# Fitting an antibody Fv to a head-tail connector protein

The target, a head-tail connector protein: MAETELLDDVKEFMKIDGDEENVTVKSLVMAAKPFIYSKTNYRFDYFKDLEGKPMENAQALLALKMLCLHWYENREPVGSGELIAMSLNSMIIHLQIEYGGFDYAAI

The starting antibody Fv: VH: QVELVQSGAEVKKPGESLKISCKGSGYTSTYIIVGWVRQAPGKGLEWMGEILMGYGNTEYSPSFQGQVTISADKSISTAYLQWSSLKASDTAMYYCARNKGGGDPFYYWGQGTLVTVSS VL: DIALTQPASVSGSPGQSITISCTGTSSDDGFFDKFSWYQQHPGKAPKLMIYEVSKRPSGVSNRFSGSKSGNTASLTISGLQAEDEADYYCSSYALNNYRLVFGGGTKLTVL

This is the structural model for those sequences.
Amino acid sequence: MAETELLDDVKEFMKIDGDEENVTVKSLVMAAKPFIYSKTNYRFDYFKDLEGKPMENAQALLALKMLCLHWYENREPVGSGELIAMSLNSMIIHLQIEYGGFDYAAI
Amino acid sequence: QVELVQSGAEVKKPGESLKISCKGSGYTSTYIIVGWVRQAPGKGLEWMGEILMGYGNTEYSPSFQGQVTISADKSISTAYLQWSSLKASDTAMYYCARNKGGGDPFYYWGQGTLVTVSS
Amino acid sequence: DIALTQPASVSGSPGQSITISCTGTSSDDGFFDKFSWYQQHPGKAPKLMIYEVSKRPSGVSNRFSGSKSGNTASLTISGLQAEDEADYYCSSYALNNYRLVFGGGTKLTVL
């Protein structure tokens, strides 16, 4: 997905209109990508189709959007331990299984 | 048990082409990566690039971009490293390596293929 | 360009602990995150000793441990033994382009 398309998609998910917060949303996206990589081994901006166009896993895109929304709404240091835990955790676990963040051979 | 078996040692002249192979098992998953690592005599390890076996996507070190071609044949679980025109500076040990289950580290290593390029 | 810097050599006596460092040349946090360590004896293929900073593959002695502080990873070998004499390489994917980087290698001598 092109960078502009991703920005618009994330903004739509976060219900942000206009361009006044584009820098903030871009910063959230830039932080979310390495965070998801750290937790799952999934690599944003890595997979490509046969024509060289970016190709992203749909669950990874959803997890990124959910994480961006969570950080946008909870800019205090404390989600109080209760993140948006259940659906985001489910996506993280599925990505770990699919992309090897869960090391089958080590367990 | 995963084993990576590389093709045998090669002695070549400058300007000749070469394709070496790395055969493993069961490389159909989207997250299986086979990488190629060069080690010149007496030198350290250099990552040359890698291929995602499930998608066929390749990545190359900038030092090797355009110098080699990495490819695969999933039907026989084999990755390849290929030169169109060898140089004397290509003399080195070449290892293939792969991840274990979609992680980043190279758990499994081939035995190495020694390539000697001299006139 | 992005590199991982290791000392050229380290040495220790049998039974001692030694630490090998691996430092990313970028000053930005997060360019390197998941470090791996490889051991290579002369004439042999490398062997994975540590992955994801501190995890050991099956069959690797618990004398080998890994840690990270900022963009510096460390491999610690406790209870040093003669067979630990080898070359050690760190590696990590650079987060900005997912290209793998190897450190220059560290020769460990057991005196």

Binder residues carry the prefix HC (heavy chain) or LC (light chain), and residues without a prefix belong to the target. Numbering runs sequentially along each chain and follows no antibody convention. Every structure and every effect on binding described here comes from computation, not experiment.

The site joins helical residues Y37 and S38, a loop containing N41, R43, Y46 and F47, and a second helical patch around E98 and Y99. In the starting model, R43 forms salt bridges with HC E50 and HC D104, while LC Y93 and LC Y98 lie against it. HC L52 rests on Y46 and F47, and HC Y31 covers E98 and Y99. Each candidate is built from the best design so far, called the parent, and compared with it.

## The aromatic patch at Y46 and F47

Candidate 1 combines HC L52F and LC Y98V and is predicted to bind far worse than the parent. In the parent, HC L52 contacts Y46 and F47, and LC Y98 spans Y37, R43 and Y46. The variant cannot be placed reliably, so its contacts are unknown. Phenylalanine may crowd the first position, or valine may be too short to fill the second.

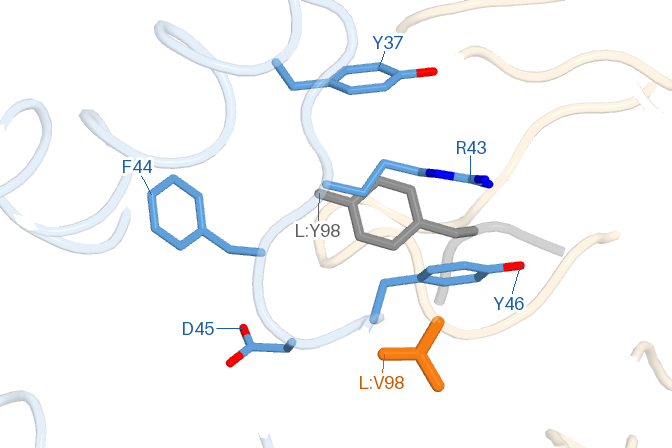
LC Y98V beside target Y37, R43 and Y46, with the old side chain in gray, the new one in orange and target residues in blue. Each close-up shows one of several predicted models, with close polar atoms joined by dashes; the text goes by what most predictions agree on, which may be fewer bonds.

Candidate 2 carries HC Y31L, HC L52I and HC Y107P, and the computed result is a neutral change. HC L31 keeps Y99 and trades E98 for F47, while HC I52 still meets Y46 and F47. HC 107 has no lasting target contact before or after. Aliphatic side chains seem adequate against these rings, but the parent stays.

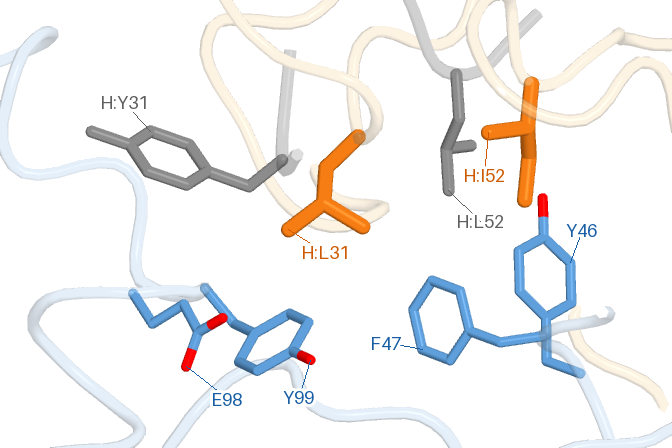
HC Y31L and HC L52I near target Y46, F47, E98 and Y99.

Candidate 3, HC N57D, gives an interface predicted to be less stable. The asparagine only grazes Y46, F47 and K48, and no dependable pose emerges for the aspartate, so contacts do not explain the loss. One possibility is that this spot needs the amide's hydrogen-bond donor, which a carboxylate lacks.

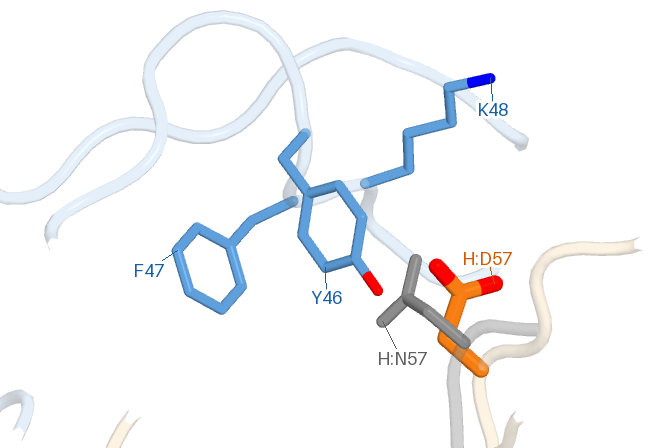
HC N57D laid onto the parent's pose, near target Y46, F47 and K48.

## CDR-H3 and the surroundings of R43

In candidate 4, with HC Y31N, HC K100V and LC Y93K, predicted binding drops. The parent has HC Y31 against E98 and Y99, HC K100 just reaching D103 and A106, and LC Y93 hydrogen-bonded to R43. The new arrangement is uncertain. A lysine beside R43 could repel it, although either heavy-chain mutation may also contribute.

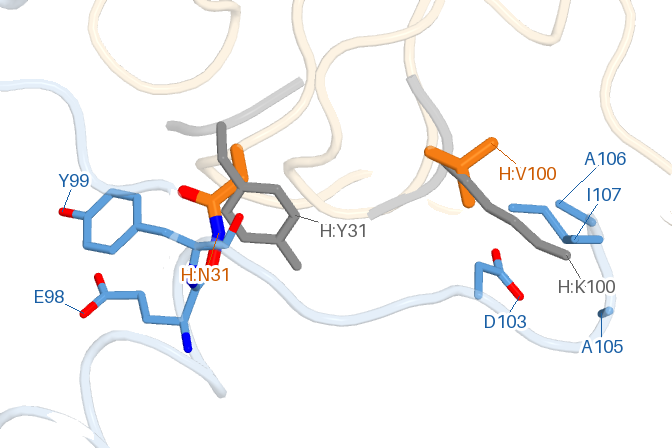
HC K100V and HC Y31N with target E98, Y99, D103 and A106.

Candidate 5 brings HC G102R, LC K34V and LC Y98I, and modelled target engagement is greatly reduced. No trustworthy pose results. Valine cannot reproduce the side-chain hydrogen bonds from LC K34 to N41 and the backbone of Y37 and S38, and isoleucine removes the LC 98 ring. Arginine also adds bulk where HC G102 skims N41, Y99 and G100. Any of these could be responsible.

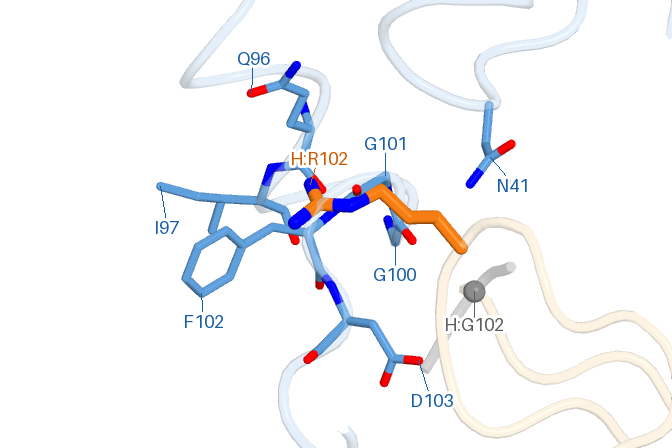
HC G102R laid onto the parent's pose, with target N41, I97, G100 and F102.

Candidate 6, with HC P105A, LC D33L and LC Y93W, binds better than the parent according to the prediction. LC 33 exchanges a hydrogen bond to S38 for packing against Y37. LC W93 gives up the hydrogen bond to R43 but covers both R43 and Y46, while HC 105 stays without steady contact.

Elsewhere, HC E59 gains a salt bridge with K48, HC G103 a backbone hydrogen bond with Y99, and LC E52 a hydrogen bond to N41, though LC Y98 leaves Y37 and R43. Broader nonpolar contact may help, but no single mutation can take the credit. All three pass into the new parent.

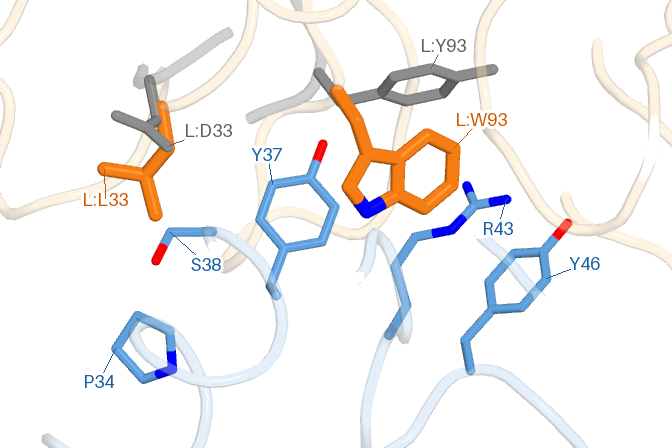
LC Y93W and LC D33L beside target Y37, S38, R43 and Y46.

Candidate 7, HC E50W, is a large predicted setback. The glutamate pairs with the charge of R43 and hydrogen-bonds to Y46, whereas the tryptophan variant finds no convincing placement. A bulky neutral ring probably forfeits the charge pairing and may crowd its neighbours too.

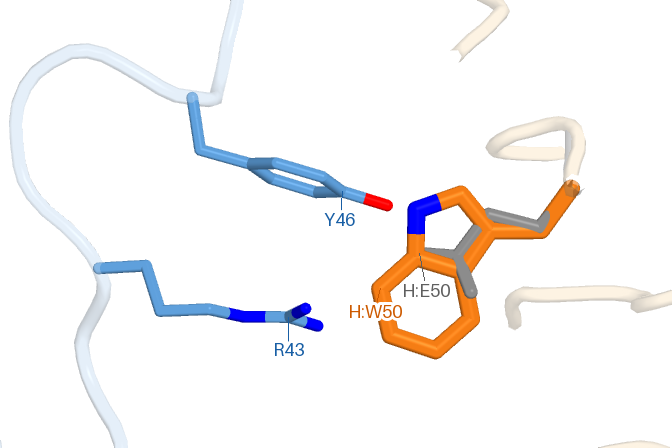
HC E50W laid onto the parent's pose, beside target R43 and Y46.

Candidate 8, HC K100P, makes the modelled interface more stable. In this parent, the lysine lies along F102, D103, Y104 and I107 and forms a salt bridge with D103. Proline keeps only Y104, but HC G102 gains a backbone hydrogen bond to that residue, and HC D104 gains packing against Y37 and a salt bridge with R43. Proline restricts the backbone, so it may hold CDR-H3 in a shape that serves its neighbours. The mutation is carried forward.

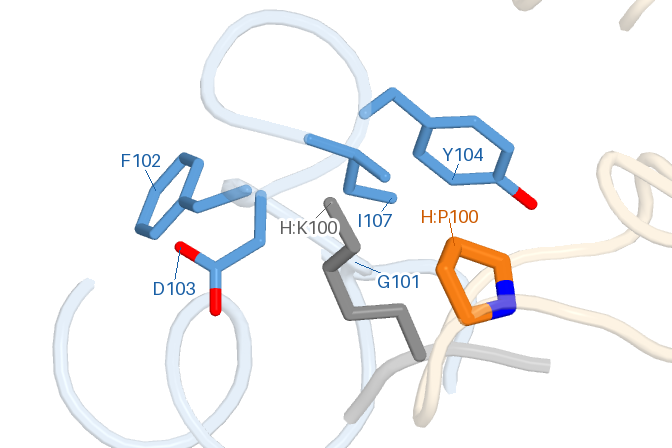
HC K100P with target F102, D103, Y104 and I107.

With HC G103S, HC A105G and LC W93R in candidate 9, expected binding falls. HC 103 loses its backbone hydrogen bond with Y99, and HC 105 loses the hold on Y104 that it has in this parent. LC R93 still meets Y37 and hydrogen-bonds to Y46, but it sets a positive charge close to R43. Repulsion, an altered CDR-H3 or both could outweigh new heavy-chain packing against Y46 and F47.

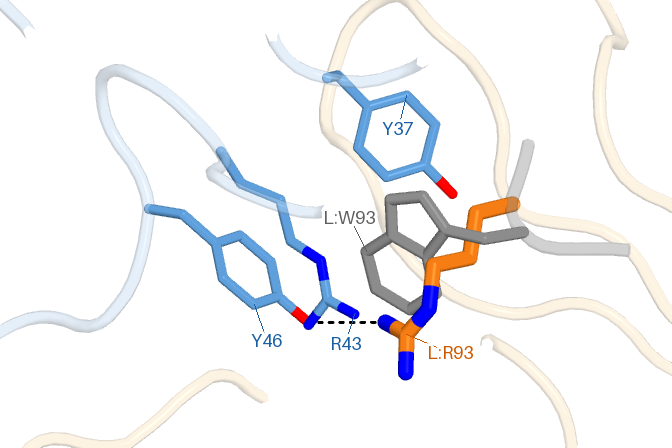
LC W93R among target Y37, R43 and Y46.

Candidate 10 pairs LC W93Y with LC Y98F, and computed engagement improves. The restored LC Y93 contacts only R43, where tryptophan also reached Y37 and Y46. Meanwhile LC 98 moves from D45 onto Y37, R43 and Y46, which suggests that the two rings share one surface and need compatible sizes.

HC Y31 gains a hydrogen bond to R43, HC Y55 gains one to Y99, and HC L52 meets Y46, while CDR-L1 loses packing against P34 and Y37. The two mutations are not separated, and both enter the new parent.

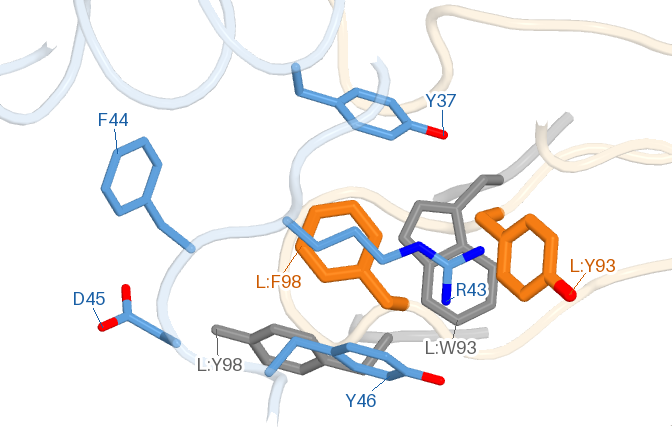
LC Y98F and LC W93Y with target Y37, R43, D45 and Y46.

## CDR-H3 and the stretch around F102

Candidate 11, HC P100E, is predicted to bind far worse than the parent. Glutamate keeps Y104 and adds F102, and the CDR-H3 backbone gains hydrogen bonds to R43. However, HC Y31 switches its hydrogen bond from R43 to E98, HC L52 leaves Y46, and HC Y55 loses its bond to Y99. These distant changes fit the idea that HC 100 matters through loop shape more than direct contact.

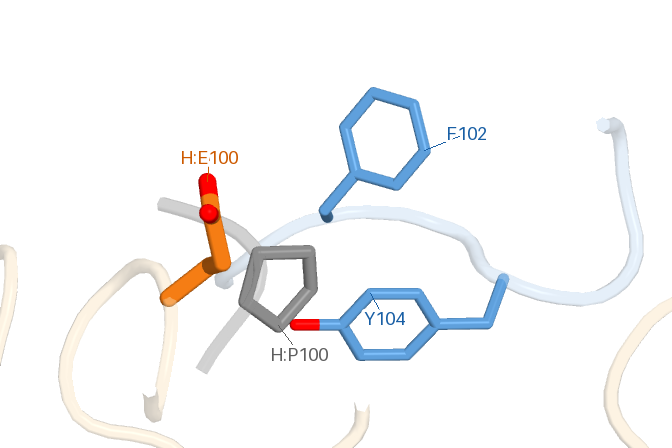
HC P100E near target F102 and Y104, with the parent laid onto the new pose.

Candidate 12, HC Y107H, comes out as a computed setback. Histidine reaches D103, where tyrosine had no steady partner. Yet HC Y31 again lets go of R43, now bonding to E98 and Y99, and the same HC L52 and HC Y55 contacts disappear. The added contact seems to come at the expense of a better fit elsewhere.

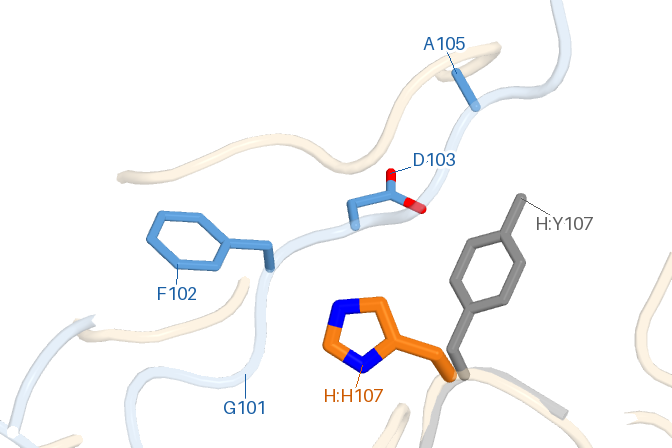
HC Y107H near target G101, F102, D103 and A105.

Candidate 13 combines HC P100K, HC Y107H and LC Y93R, and its interface is predicted to be far less stable. HC K100 merely brushes G101 instead of resting on Y104, and HC H107 makes no lasting contact. LC R93 adds contacts with Y37 and Y46 but again puts like charges together at R43. The whole pose shifts, with HC Y31 losing R43 and F47. Repulsion and the missing proline plausibly compound the cost seen for HC Y107H alone.

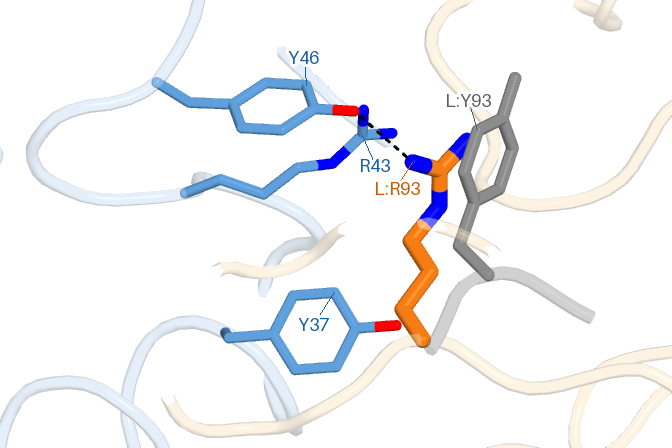
LC Y93R beside target Y37, R43 and Y46.

## CDR-H2 along the K48 loop, and the patch at Y99

Given HC G56S and HC G102K in candidate 14, predicted binding declines. HC G56 pairs backbone to backbone with K48 and D49. Serine keeps the K48 pairing, still bonds to the D49 backbone and adds L50. HC K102 reaches I97, F102 and Y104, where glycine only skimmed Y99 through G101. These richer contacts do not explain the result, although replacing glycine can strain a backbone and burying lysine costs hydration.

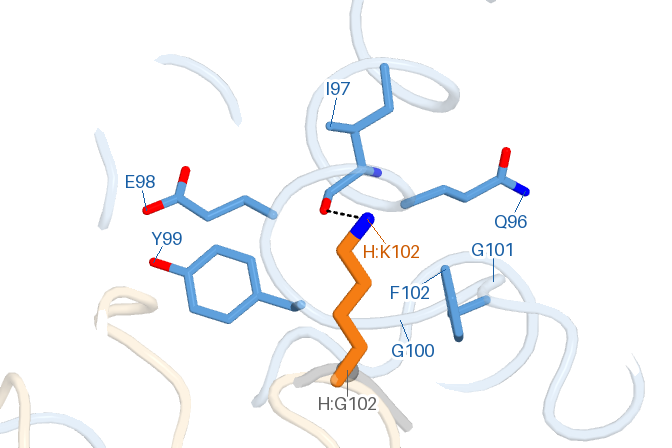
HC G102K along target Q96 through F102.

In candidate 15, HC Y31R and HC E59R sharply reduce modelled engagement. HC R31 keeps Y99 and bonds to the backbone of E98 and G100, but abandons R43 and F47. HC R59 retains Y46 and reaches the D45 backbone. Nearby, HC G56 loses its pairing with K48 and D49, and HC Y55 its bond to Y99. Added positive charge may suit a surface bearing R43 and K48 poorly.

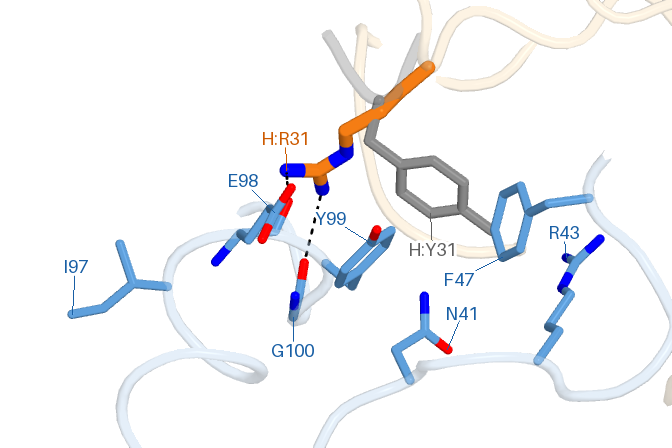
HC Y31R with target R43, F47, E98, Y99 and G100.

Candidate 16, with HC E59I and LC Y51M, binds far worse than the parent in the prediction. Isoleucine contacts Y46 as glutamate does, and framework position LC 51 loses a faint touch on F102. Although LC L33 gains Y37 and S38, the HC G56 backbone pairing disappears again and HC N57 leaves F47. Both HC 59 replacements accompany this loosening of CDR-H2, which suggests a supporting role for the glutamate, though neither is tested alone.

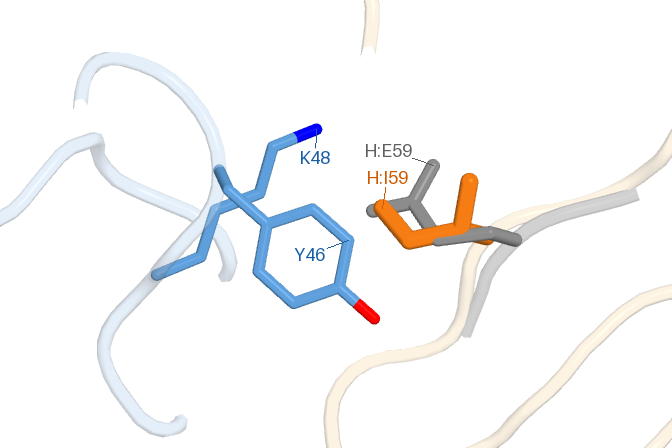
HC E59I beside target Y46 and K48.

## The whole interface

The best design overall is candidate 10, which has a confidently modelled interface and is predicted to bind far better than the start. It carries HC K100P, HC P105A, LC D33L and LC Y98F, with LC 93 back at tyrosine.

Its sequence: VH: QVELVQSGAEVKKPGESLKISCKGSGYTSTYIIVGWVRQAPGKGLEWMGEILMGYGNTEYSPSFQGQVTISADKSISTAYLQWSSLKASDTAMYYCARNPGGGDAFYYWGQGTLVTVSS VL: DIALTQPASVSGSPGQSITISCTGTSSDDGFFLKFSWYQQHPGKAPKLMIYEVSKRPSGVSNRFSGSKSGNTASLTISGLQAEDEADYYCSSYALNNFRLVFGGGTKLTVL

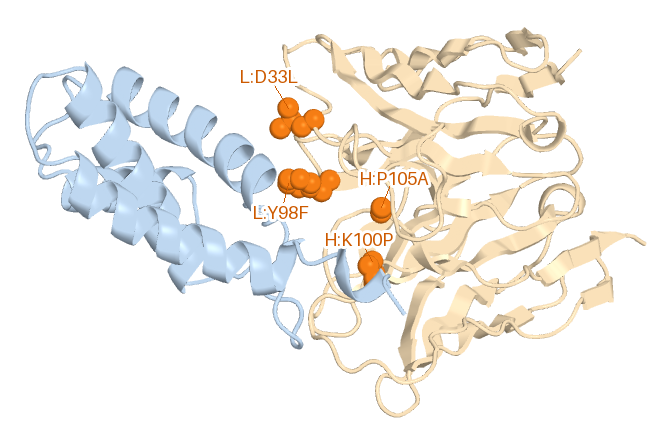
The final complex, with the target in pale blue, the binder in pale orange and side chains that differ from the start as orange spheres.

The predictions favor surrounding R43 with acids and aromatic rings. HC E50 and HC D104 supply the negative charge, while LC Y93 and LC F98 supply the rings, the latter also covering Y37 and Y46. LC K34 hydrogen-bonds to N41 and the Y37 backbone, and LC L95 adds nonpolar contact with Y37.

Against Y46, F47 and Y99, they favor hydrophobic or aromatic side chains at HC 31, HC 52 and HC 55. They also favor keeping HC G56, HC N57 and HC E59, so that CDR-H2 lies along the target backbone at K48 and D49. In CDR-H3, proline at HC 100 is the one gain shown by a lone mutation, and glycine appears preferable at HC 102 and HC 103.

Single mutations argue against tryptophan at HC 50, aspartate at HC 57, glutamate at HC 100 and histidine at HC 107. Combined mutations argue, less directly, against positive charge at LC 93, HC 31 or HC 102 and against branched aliphatic residues at LC 98. Preserving the fit around R43 and Y46 generally fares better in these predictions than adding contacts at the edges.